Shaping a minibinder against signal peptidase I

A phenylalanine sits among prolines and arginines in a long loop near the end of this target, a greasy ring in strongly positive surroundings. The target is signal peptidase I from Actinomycetota, possibly just one domain of it, and the binder is an 87-residue miniprotein with two helices and four strands. None of the binders here has been made or assayed, so every structure and every effect on binding is a prediction.

Target sequence: MNRLVRVAGDSMAPTYRSSDLLLTRPVGRAGVRARRGDVVVFRHGELRMIKRVVGLPGDLVELEAGRLFVNGEPVDGHPRVPGAYTQTWRVPGTSYFMAGDNPAVSDDSRVWDEPFVPVESVETVVTRRLMGPRRPRGFKPRRRAAAAGRVA

Starting binder: MSEIARLLVEFFKKQLEEGNATYYALVGDKILATYFERLENGDKVITLELYDAKTKKFIWEKSYTMPEPEEEILEEFAEIRLKVIDQ

A model of the two together, with the target as the first chain:
């Protein structure tokens, strides 16, 4: 039922970084159970991708000055910036709008010619990060990482 | 054994075959470091180190060296990991 996923790439940084180990749960037969703000694993063509569900079916999504707004509310809490170029999407009743947390590298609905991900393409929702390779800030472990084989 | 523990055992087996790696978990008041080592003779080592997250002080470590991944040992380590992180 649950699945472990190891992150590849940096599209969800800093939330999840490459090589993080995540616990995920399958969506029910109604893939619509993913909620706005959930991080999901979904199939896109021949690839599996990990992104945040920014837009739900029926949402109005706007990209203004590189920032996302959903139904008039900022995704990241920052207010609107006047005078910016704006793109707008109305999410269809059977789809999501996906965005990675790292816009510098994320290949997602913001840049796709076909921006909407069918709800049935979503496989799992991330429930928590179990562990990852980055040392916690300010932490100095007693022993050296990968002592025997990695030092060279 | 819980479903998450079984998933961790599968991950531990795969990582021990892949080679050296270090992972960290910061949950609540604990930091748990997990080391996977492949020694030159082919032996595989799994180590857990527990620290207080606030003081960063060492609490304990547990390690096991095996020529091939041993399921019973990895089950023990997975259960320990879940117990200490679930506080």
């Amino acid at each position: 039922m649950n699945r472990l996923v190891r992150v590849a790439g940096d599209s969800m940084a800093p939330t999840y970084r490459s090589s993080d180990l995540l616990l995920t749960r399958p969506v029910g037969r109604a893939g619509v159970r993913a909620r706005r703000g959930d991080v999901v694993v979904f199939r896109h063509g021949e690839l599996r991708m990990i992104k945040r569900v920014v837009g739900l079916p029926g949402d109005l999504v706007e990209l203004e000055a590189g920032r996302l707004f959903v139904n008039g509310e900022p995704v990241d809490g920052h207010p609107r910036v006047p005078g910016a170029y704006t793109q707008t999407w109305r999410v269809p009743g059977t789809s999501y709008f996906m965005a990675g947390d790292n816009p510098a590298v994320s290949d997602d609905s913001r840049v796709w010619d076909e921006p909407f991900v069918p709800v049935e393409s979503v496989e799992t929702v991330v429930t928590r990060r179990l562990m990852g390779p980055r040392r916690p800030r300010g932490f100095k472990p007693r022993r050296r990482a990968a002592a025997a084989g990695r030092v060279a | 054994m819980s479903e998450i523990a079984r998933l961790l055992v599968e991950f531990f087996k795969k990582q021990l075959e892949e080679g050296n790696a270090t992972y960290y978990a910061l949950v609540g008041d604990k930091i748990l470091a997990t080391y996977f080592e492949r020694l030159e003779n082919g032996d595989k080592v799994i180590t857990l180190e527990l620290y207080d997250a606030k003081t960063k002080k060492f609490i304990w470590e547990k390690s096991y060296t095996m020529p091939e991944p041993e399921e019973e040992i990895l089950e023990e380590f997975a259960e320990i990991r879940l117990k200490v992180i679930d506080q």

That phenylalanine is the target's F139. The binder's first strand pairs with the target's backbone at G132, its sheet meets the loop around F139, and its first helix lies against the target's N2, L4, L21 and L23. Each mutant is built on the best design so far and compared with it.

Does E18P+E61R strengthen the binder's hold? Binder E18, in the first helix, forms a salt bridge with target R6, and E61, in the fourth strand, forms one with target R142. No, predicted binding is far weaker, and no reliable complex emerges. Proline can disrupt a helix, and arginine at 61 would face a like charge, so either substitution could be responsible.

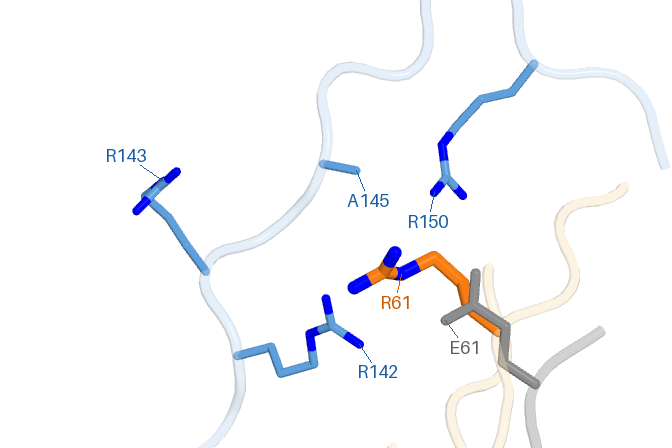
Binder E61R beside target R142, R143, A145 and R150, with the old side chain gray, the new one orange and the target's residues blue. Only one of the repeated predictions is pictured each time, with dashes for its possible hydrogen bonds; the text follows the consensus of the predictions, so the two can differ.

Is Q15K+E37S+R81V likely to harm binding? Binder Q15, in the first helix, hydrogen-bonds to target R6, and E37, in the second strand, pairs with target R143. R81, in the second helix, bonds to the target's L130 backbone and rests against M131. Yes, it is predicted to be harmful. K15 puts a positive charge near R6, S37 only grazes target V151, and V81 hardly reaches M131. Binder E49 takes up a salt bridge with R143, but that apparently cannot cover the losses.

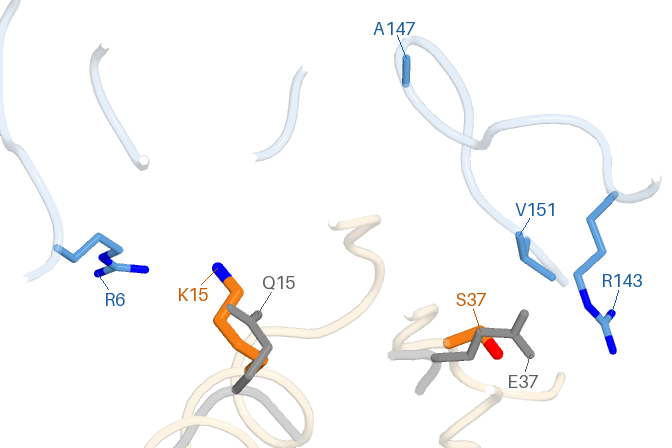
Binder E37S and Q15K with target R6, R143, A147 and V151.

Is binding enhanced by I4A+A25Q? Binder I4, in the first helix, leans on target L23, while A25, in the first strand, meets target M131. No, predicted binding is greatly diminished, with no dependable placement for the binder. Alanine removes hydrophobic bulk from one spot, and glutamine may crowd the other with a polar group.

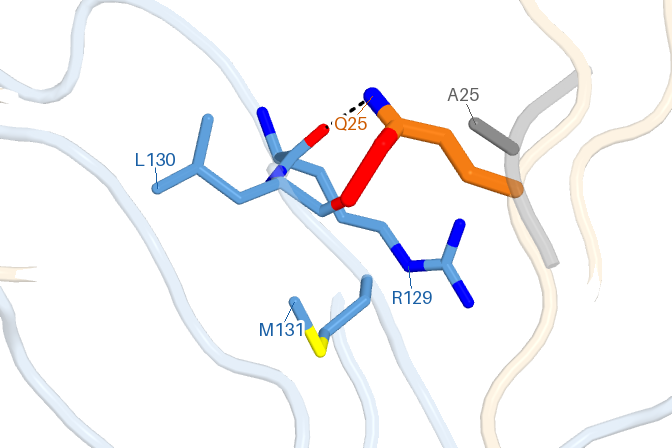
Binder A25Q next to target R129, L130 and M131.

Is E49R+F58M a neutral change? Binder E49, in the third strand, lies against target R143, and F58, in the fourth, lies against target R142. No, it is predicted to be severely detrimental, and the complex becomes uncertain. Arginine at 49 would probably be repelled by this run of arginines, and methionine lacks the flat ring that suits an arginine neighbor.

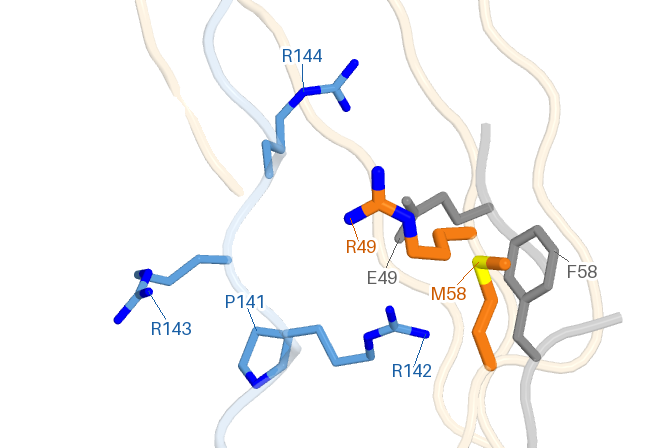
Binder E49R and F58M alongside target P141, R142, R143 and R144.

Is there any penalty for F11Q+A25L+Y51L? Binder F11, in the first helix, touches target L21, and A25 touches target M131. Y51, in the third strand, contacts target F139 and R142 and bonds to the latter's backbone. Yes, the predicted penalty is heavy, leaving no trustworthy pose. The mutant gives up aromatic rings on both helix and sheet. It also enlarges position 25, as A25Q did, so space may be tight there, though neither mutant isolates that effect.

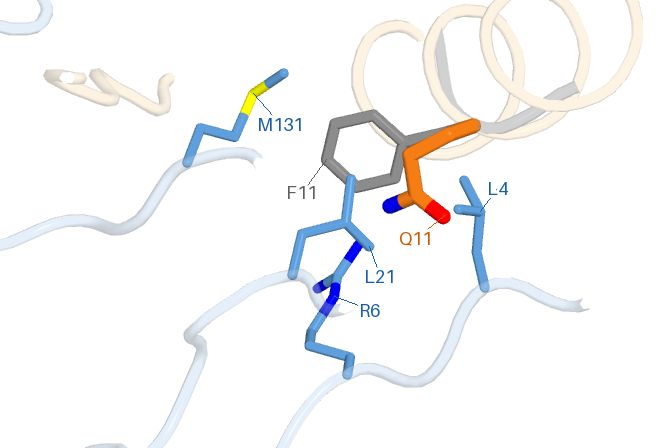
Binder F11Q, laid onto the earlier design's pose, with target L4, R6, L21 and M131.

Does L7Y+D86S tighten the grip? Binder L7, in the first helix, nestles against target N2 and L4, and D86, at the end of the second helix, brushes target R128. No, the modelled grip is far weaker, and the binder finds no convincing position. Tyrosine may fit poorly in the leucine's space, while serine removes a negative charge near an arginine.

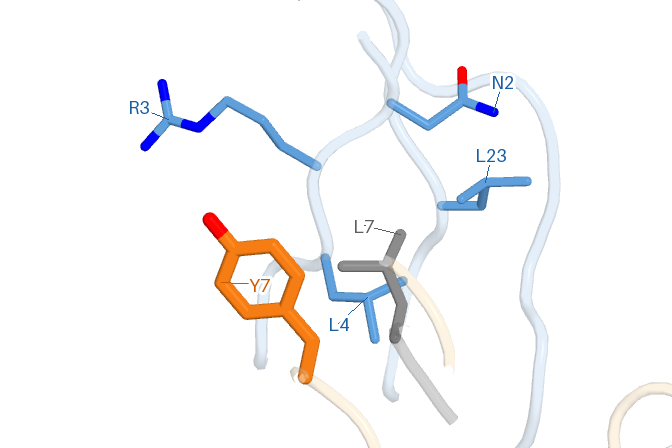
Binder L7Y among target N2, R3, L4 and L23.

Would L8S+N20H+E49K be harmful? Binder L8, in the first helix, lightly touches target L4, L130 and M131. N20, in a loop, skims target A146 and R150, and E49 lies against target R143. Yes, it is expected to be very harmful, with no credible complex. Position 49 again turns positive beside arginines, and serine at 8 could also loosen the helix's hydrophobic face.

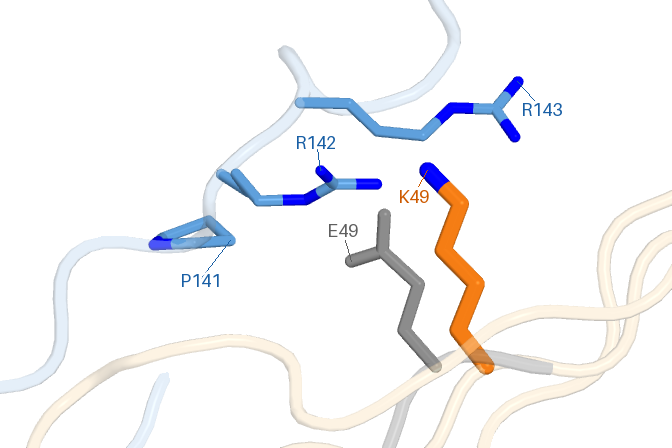
Binder E49K, laid onto the earlier design's pose, near target P141, R142 and R143.

Does F11N+K56L enhance binding? Binder F11 rests on target L21, and K56, in the fourth strand, rests on target F139. No, computed binding falls sharply, and the arrangement of the chains is left in doubt. Like glutamine before it, asparagine at 11 offers a polar amide to a hydrophobic patch. That is a plausible cause, although K56L may contribute.

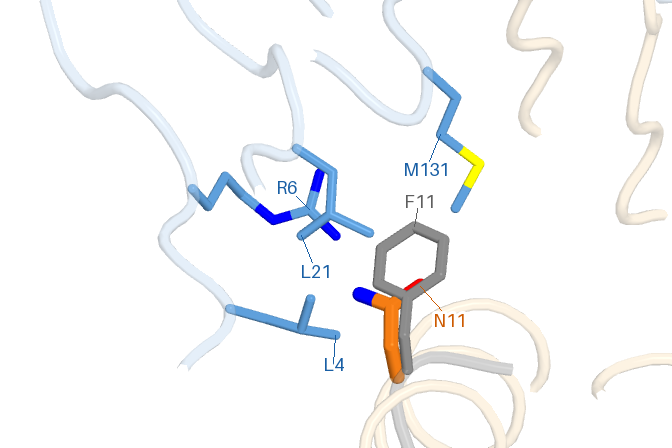
Binder F11N facing target L4, R6, L21 and M131.

Is L7I+A21R neutral for binding? Binder L7 contacts target N2 and L4, whereas A21, in the first strand, has no lasting contact with the target. No, the prediction is strongly detrimental, again without a reliable pose. Isoleucine branches close to the backbone and suits helices less well, and arginine adds charge that this target may repel. The old contacts alone do not explain so large a loss.

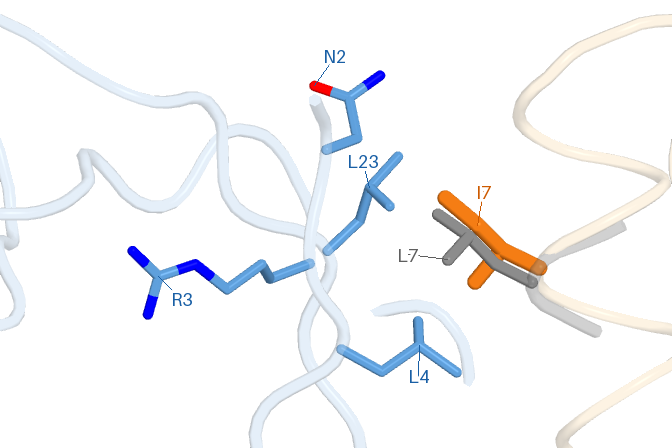
Binder L7I with target N2, R3, L4 and L23.

Does E37R+E71Q carry a penalty? Binder E37 has its salt bridge with target R143, and E71, in the second helix, makes no steady contact. None; it brings a predicted bonus, and this mutant becomes the best design so far. R37 hydrogen-bonds to the backbone of target R144, Q71 still makes no regular contact, and binder L7 now also reaches target R3. An arginine can donate hydrogen bonds to backbone carbonyls even in a positive loop, which may help, but the credit cannot be divided between the substitutions.

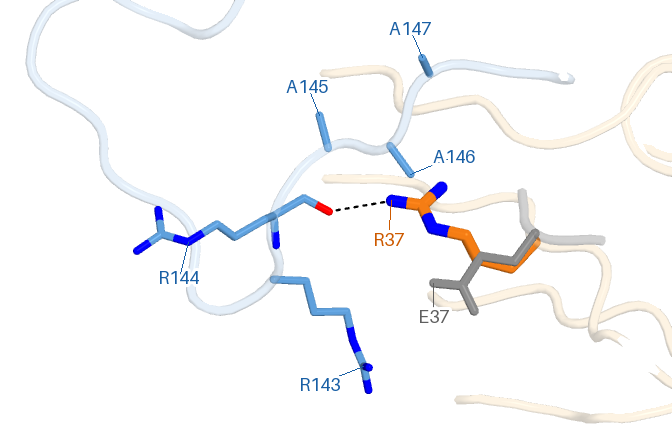
Binder E37R beside target R143, R144, A145, A146 and A147.

Does Y23F+F58Y+R81Y strengthen the hold on the target? Binder Y23, in the first strand, lies on target M131 and G132, and F58 lies on target R142. R81 bonds to the target's L130 backbone and touches M131. Yes, predicted binding is stronger, and all three substitutions are carried forward along with E37R+E71Q.

The binder settles into a shifted position. F23 keeps the old contacts and adds target R6 and P133. Y58 stays against R142 and gains a hydrogen bond to the target's K140 backbone, while Y81 preserves what the arginine did without its charge. Binder L26 and A33 now meet target P136 and F139, respectively, and Y51 bonds to the target's G138 backbone. Binder Q15 and E18 lose their bonds to R6, and A25 leaves M131. A closer fit to the loop seems to outweigh those losses.

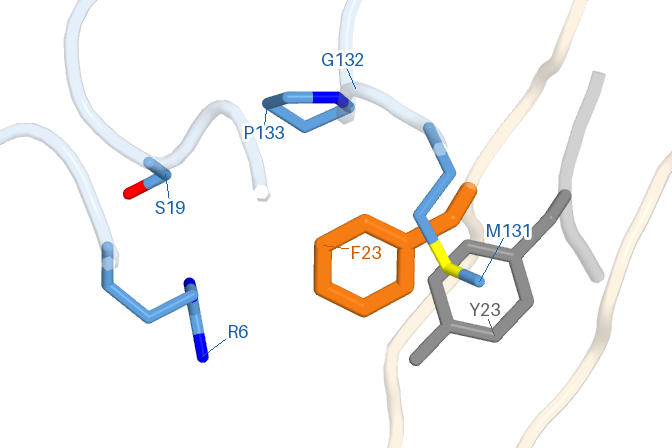
Binder Y23F amid target R6, S19, M131, G132 and P133.

Is F11L+Y35D+E61Q likely to hurt? Binder F11 now touches target R6, L21 and M131, and Y35, in the second strand, grazes target F139. E61 forms salt bridges with target R142 and R144. Yes, it is predicted to hurt badly. L11 keeps L21 and M131 but loses R6, as does binder F23. D35 only brushes R144, and Q61 scarcely meets R142. The lost charge pairing and the smaller side chain at 11 probably both matter.

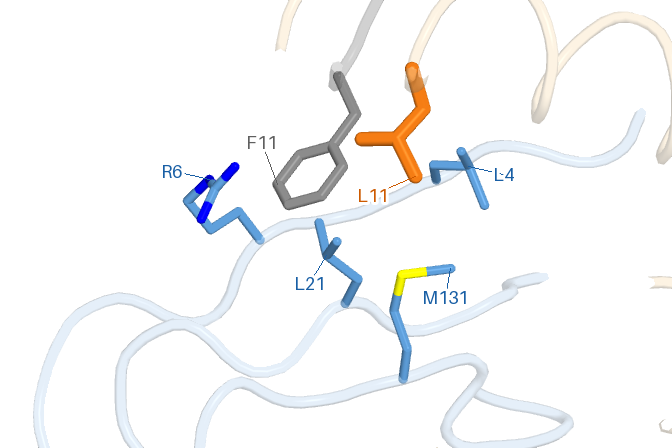
Binder F11L with target L4, R6, L21 and M131.

Is binding enhanced by Q15E+A53R? Binder Q15 now makes only glancing contact with target R6, and A53, in a loop, has no steady partner. No, predicted binding is essentially unaltered, so neither substitution is kept. E15 forms a salt bridge with R6, R53 skims target R137 and G138, and binder Y35 gains target R143. However, binder Y51 loses its bond to G138 and E61 its bridge to R144, so gains and losses may cancel.

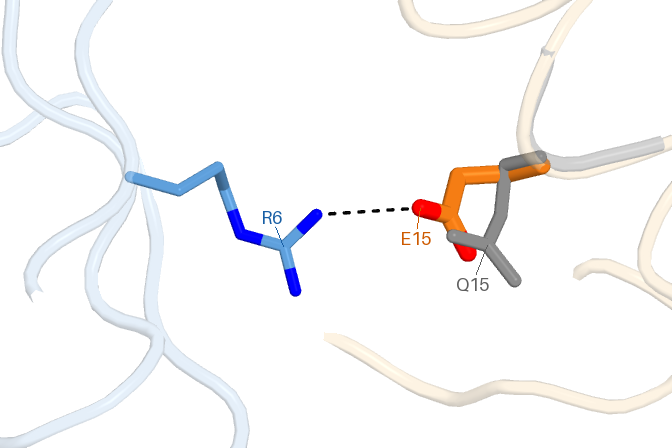
Binder Q15E near target R6, with the old binder laid onto the new pose.

Is K14E+R37E a neutral change? Binder K14, in the first helix, has no steady contact, and R37 by now just grazes target A145. No, it is predicted to be detrimental. E14 remains unengaged, and the restored E37 lies against target R150 without recovering its old salt bridge. Binder E3 also loses a hydrogen bond to target N2. These contacts explain little, but adding negative charge is evidently no guarantee of a gain.

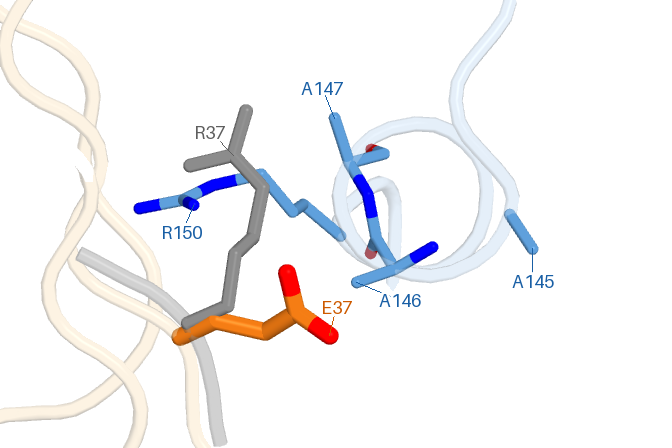
Binder R37E by target A145, A146, A147 and R150.

Any penalty from E3K+F12L+Y64Q? In the binder's first helix, E3 touches target M1 and hydrogen-bonds to N2, while F12 brushes target M131. Y64, in the fourth strand, has no lasting contact. Yes, a large penalty is predicted. K3 retains only M1, and neither L12 nor Q64 engages the target. The binder shifts: its L26 and A33 release the loop, Y51 trades target G138 for R142, and K56 returns to F139. Losing the hold on N2 may contribute, as may weaker packing within the binder.

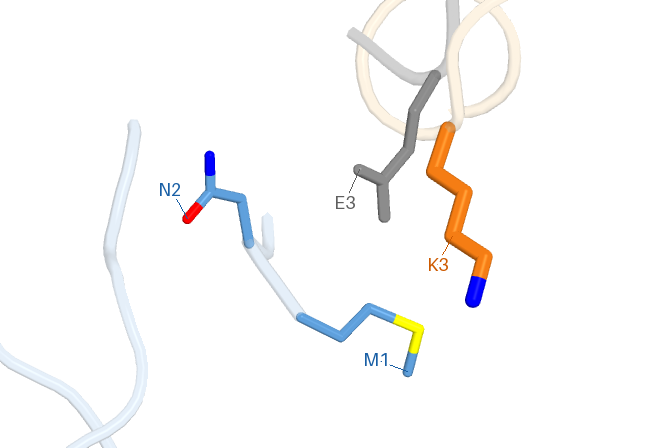
Binder E3K next to target M1 and N2.

Does K62I+Y64L strengthen binding? Both positions lie in the binder's fourth strand, and neither steadily touches the target. No, modelled binding gets weaker. The new side chains make no regular contact either, yet binder L26, A33, Y51 and K56 change partners just as in the previous mutant. Both mutants replace Y64, suggesting that it may support the sheet's shape indirectly.

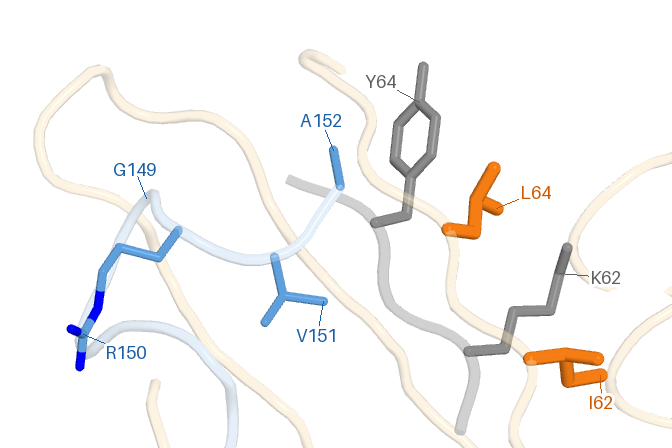
Binder Y64L and K62I with target G149, R150, V151 and A152.

Is I4V+E49W+Y81E likely to be harmful? Binder I4 touches target L23, E49 now forms a salt bridge with target R142, and Y81 bonds to the target's L130 backbone while resting on M131. Yes, it is predicted to be very harmful, and no dependable complex remains. Valine trims a hydrophobic contact, tryptophan removes a charge pair, and glutamate replaces a ring that covered methionine. Any of these could explain the loss.

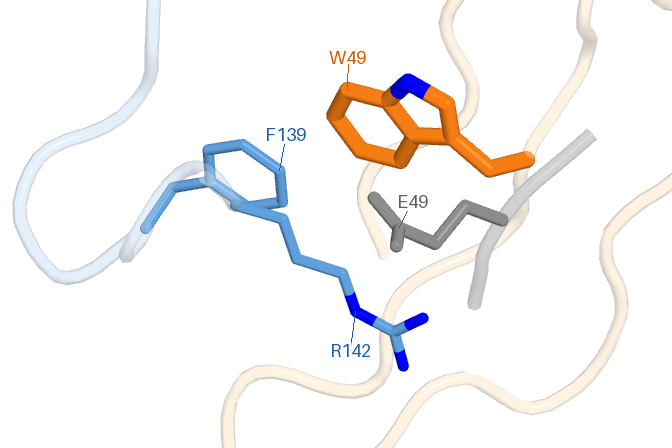
Binder E49W, laid onto the earlier design's pose, beside target F139 and R142.

The best design overall carries Y23F+E37R+F58Y+E71Q+R81Y. Its predicted binding is far better than the starting binder's, and its interface is modelled with confidence.

Final binder: MSEIARLLVEFFKKQLEEGNATFYALVGDKILATYFRRLENGDKVITLELYDAKTKKYIWEKSYTMPEPEQEILEEFAEIYLKVIDQ

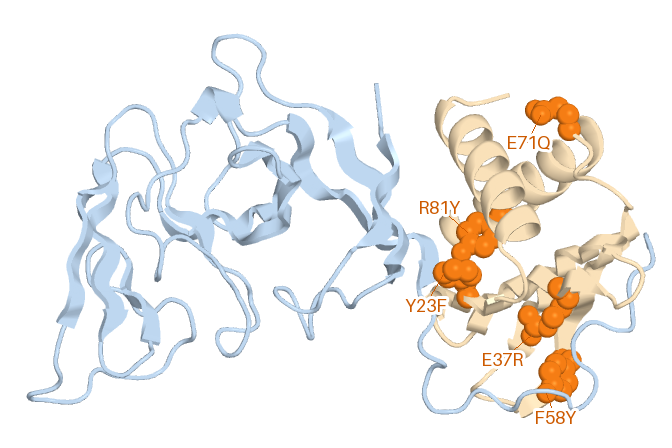
The whole final complex, with the target pale blue, the binder pale orange and the side chains that differ from the start as orange spheres.

What, then, does this target want? Since substitutions always came in groups, each preference is an inference. The predictions favor a first helix with E3 bonding to target N2, and with I4, L7 and F11 covering the hydrophobic patch of target L4, L21 and L23. They favor rings at binder 23 and 24, where the strand pairs with target G132, and nonpolar L26, I31 and A33 against target P136 and F139. Tyrosines at binder 51, 58 and 81 combine packing with hydrogen bonds to the target's backbone. Acidic side chains suit binder 49 and 61, facing target R142, and 86, facing R128, while the better designs carry arginine at 37.

The predictions weigh against positive charge at binder 3, 49 or 61, smaller side chains at 4 or 11, larger ones at 25, and replacing L7 or Y64. Acids appear useful where they have a well-placed partner, and even then a new salt bridge need not improve predicted binding if contacts with the loop are lost.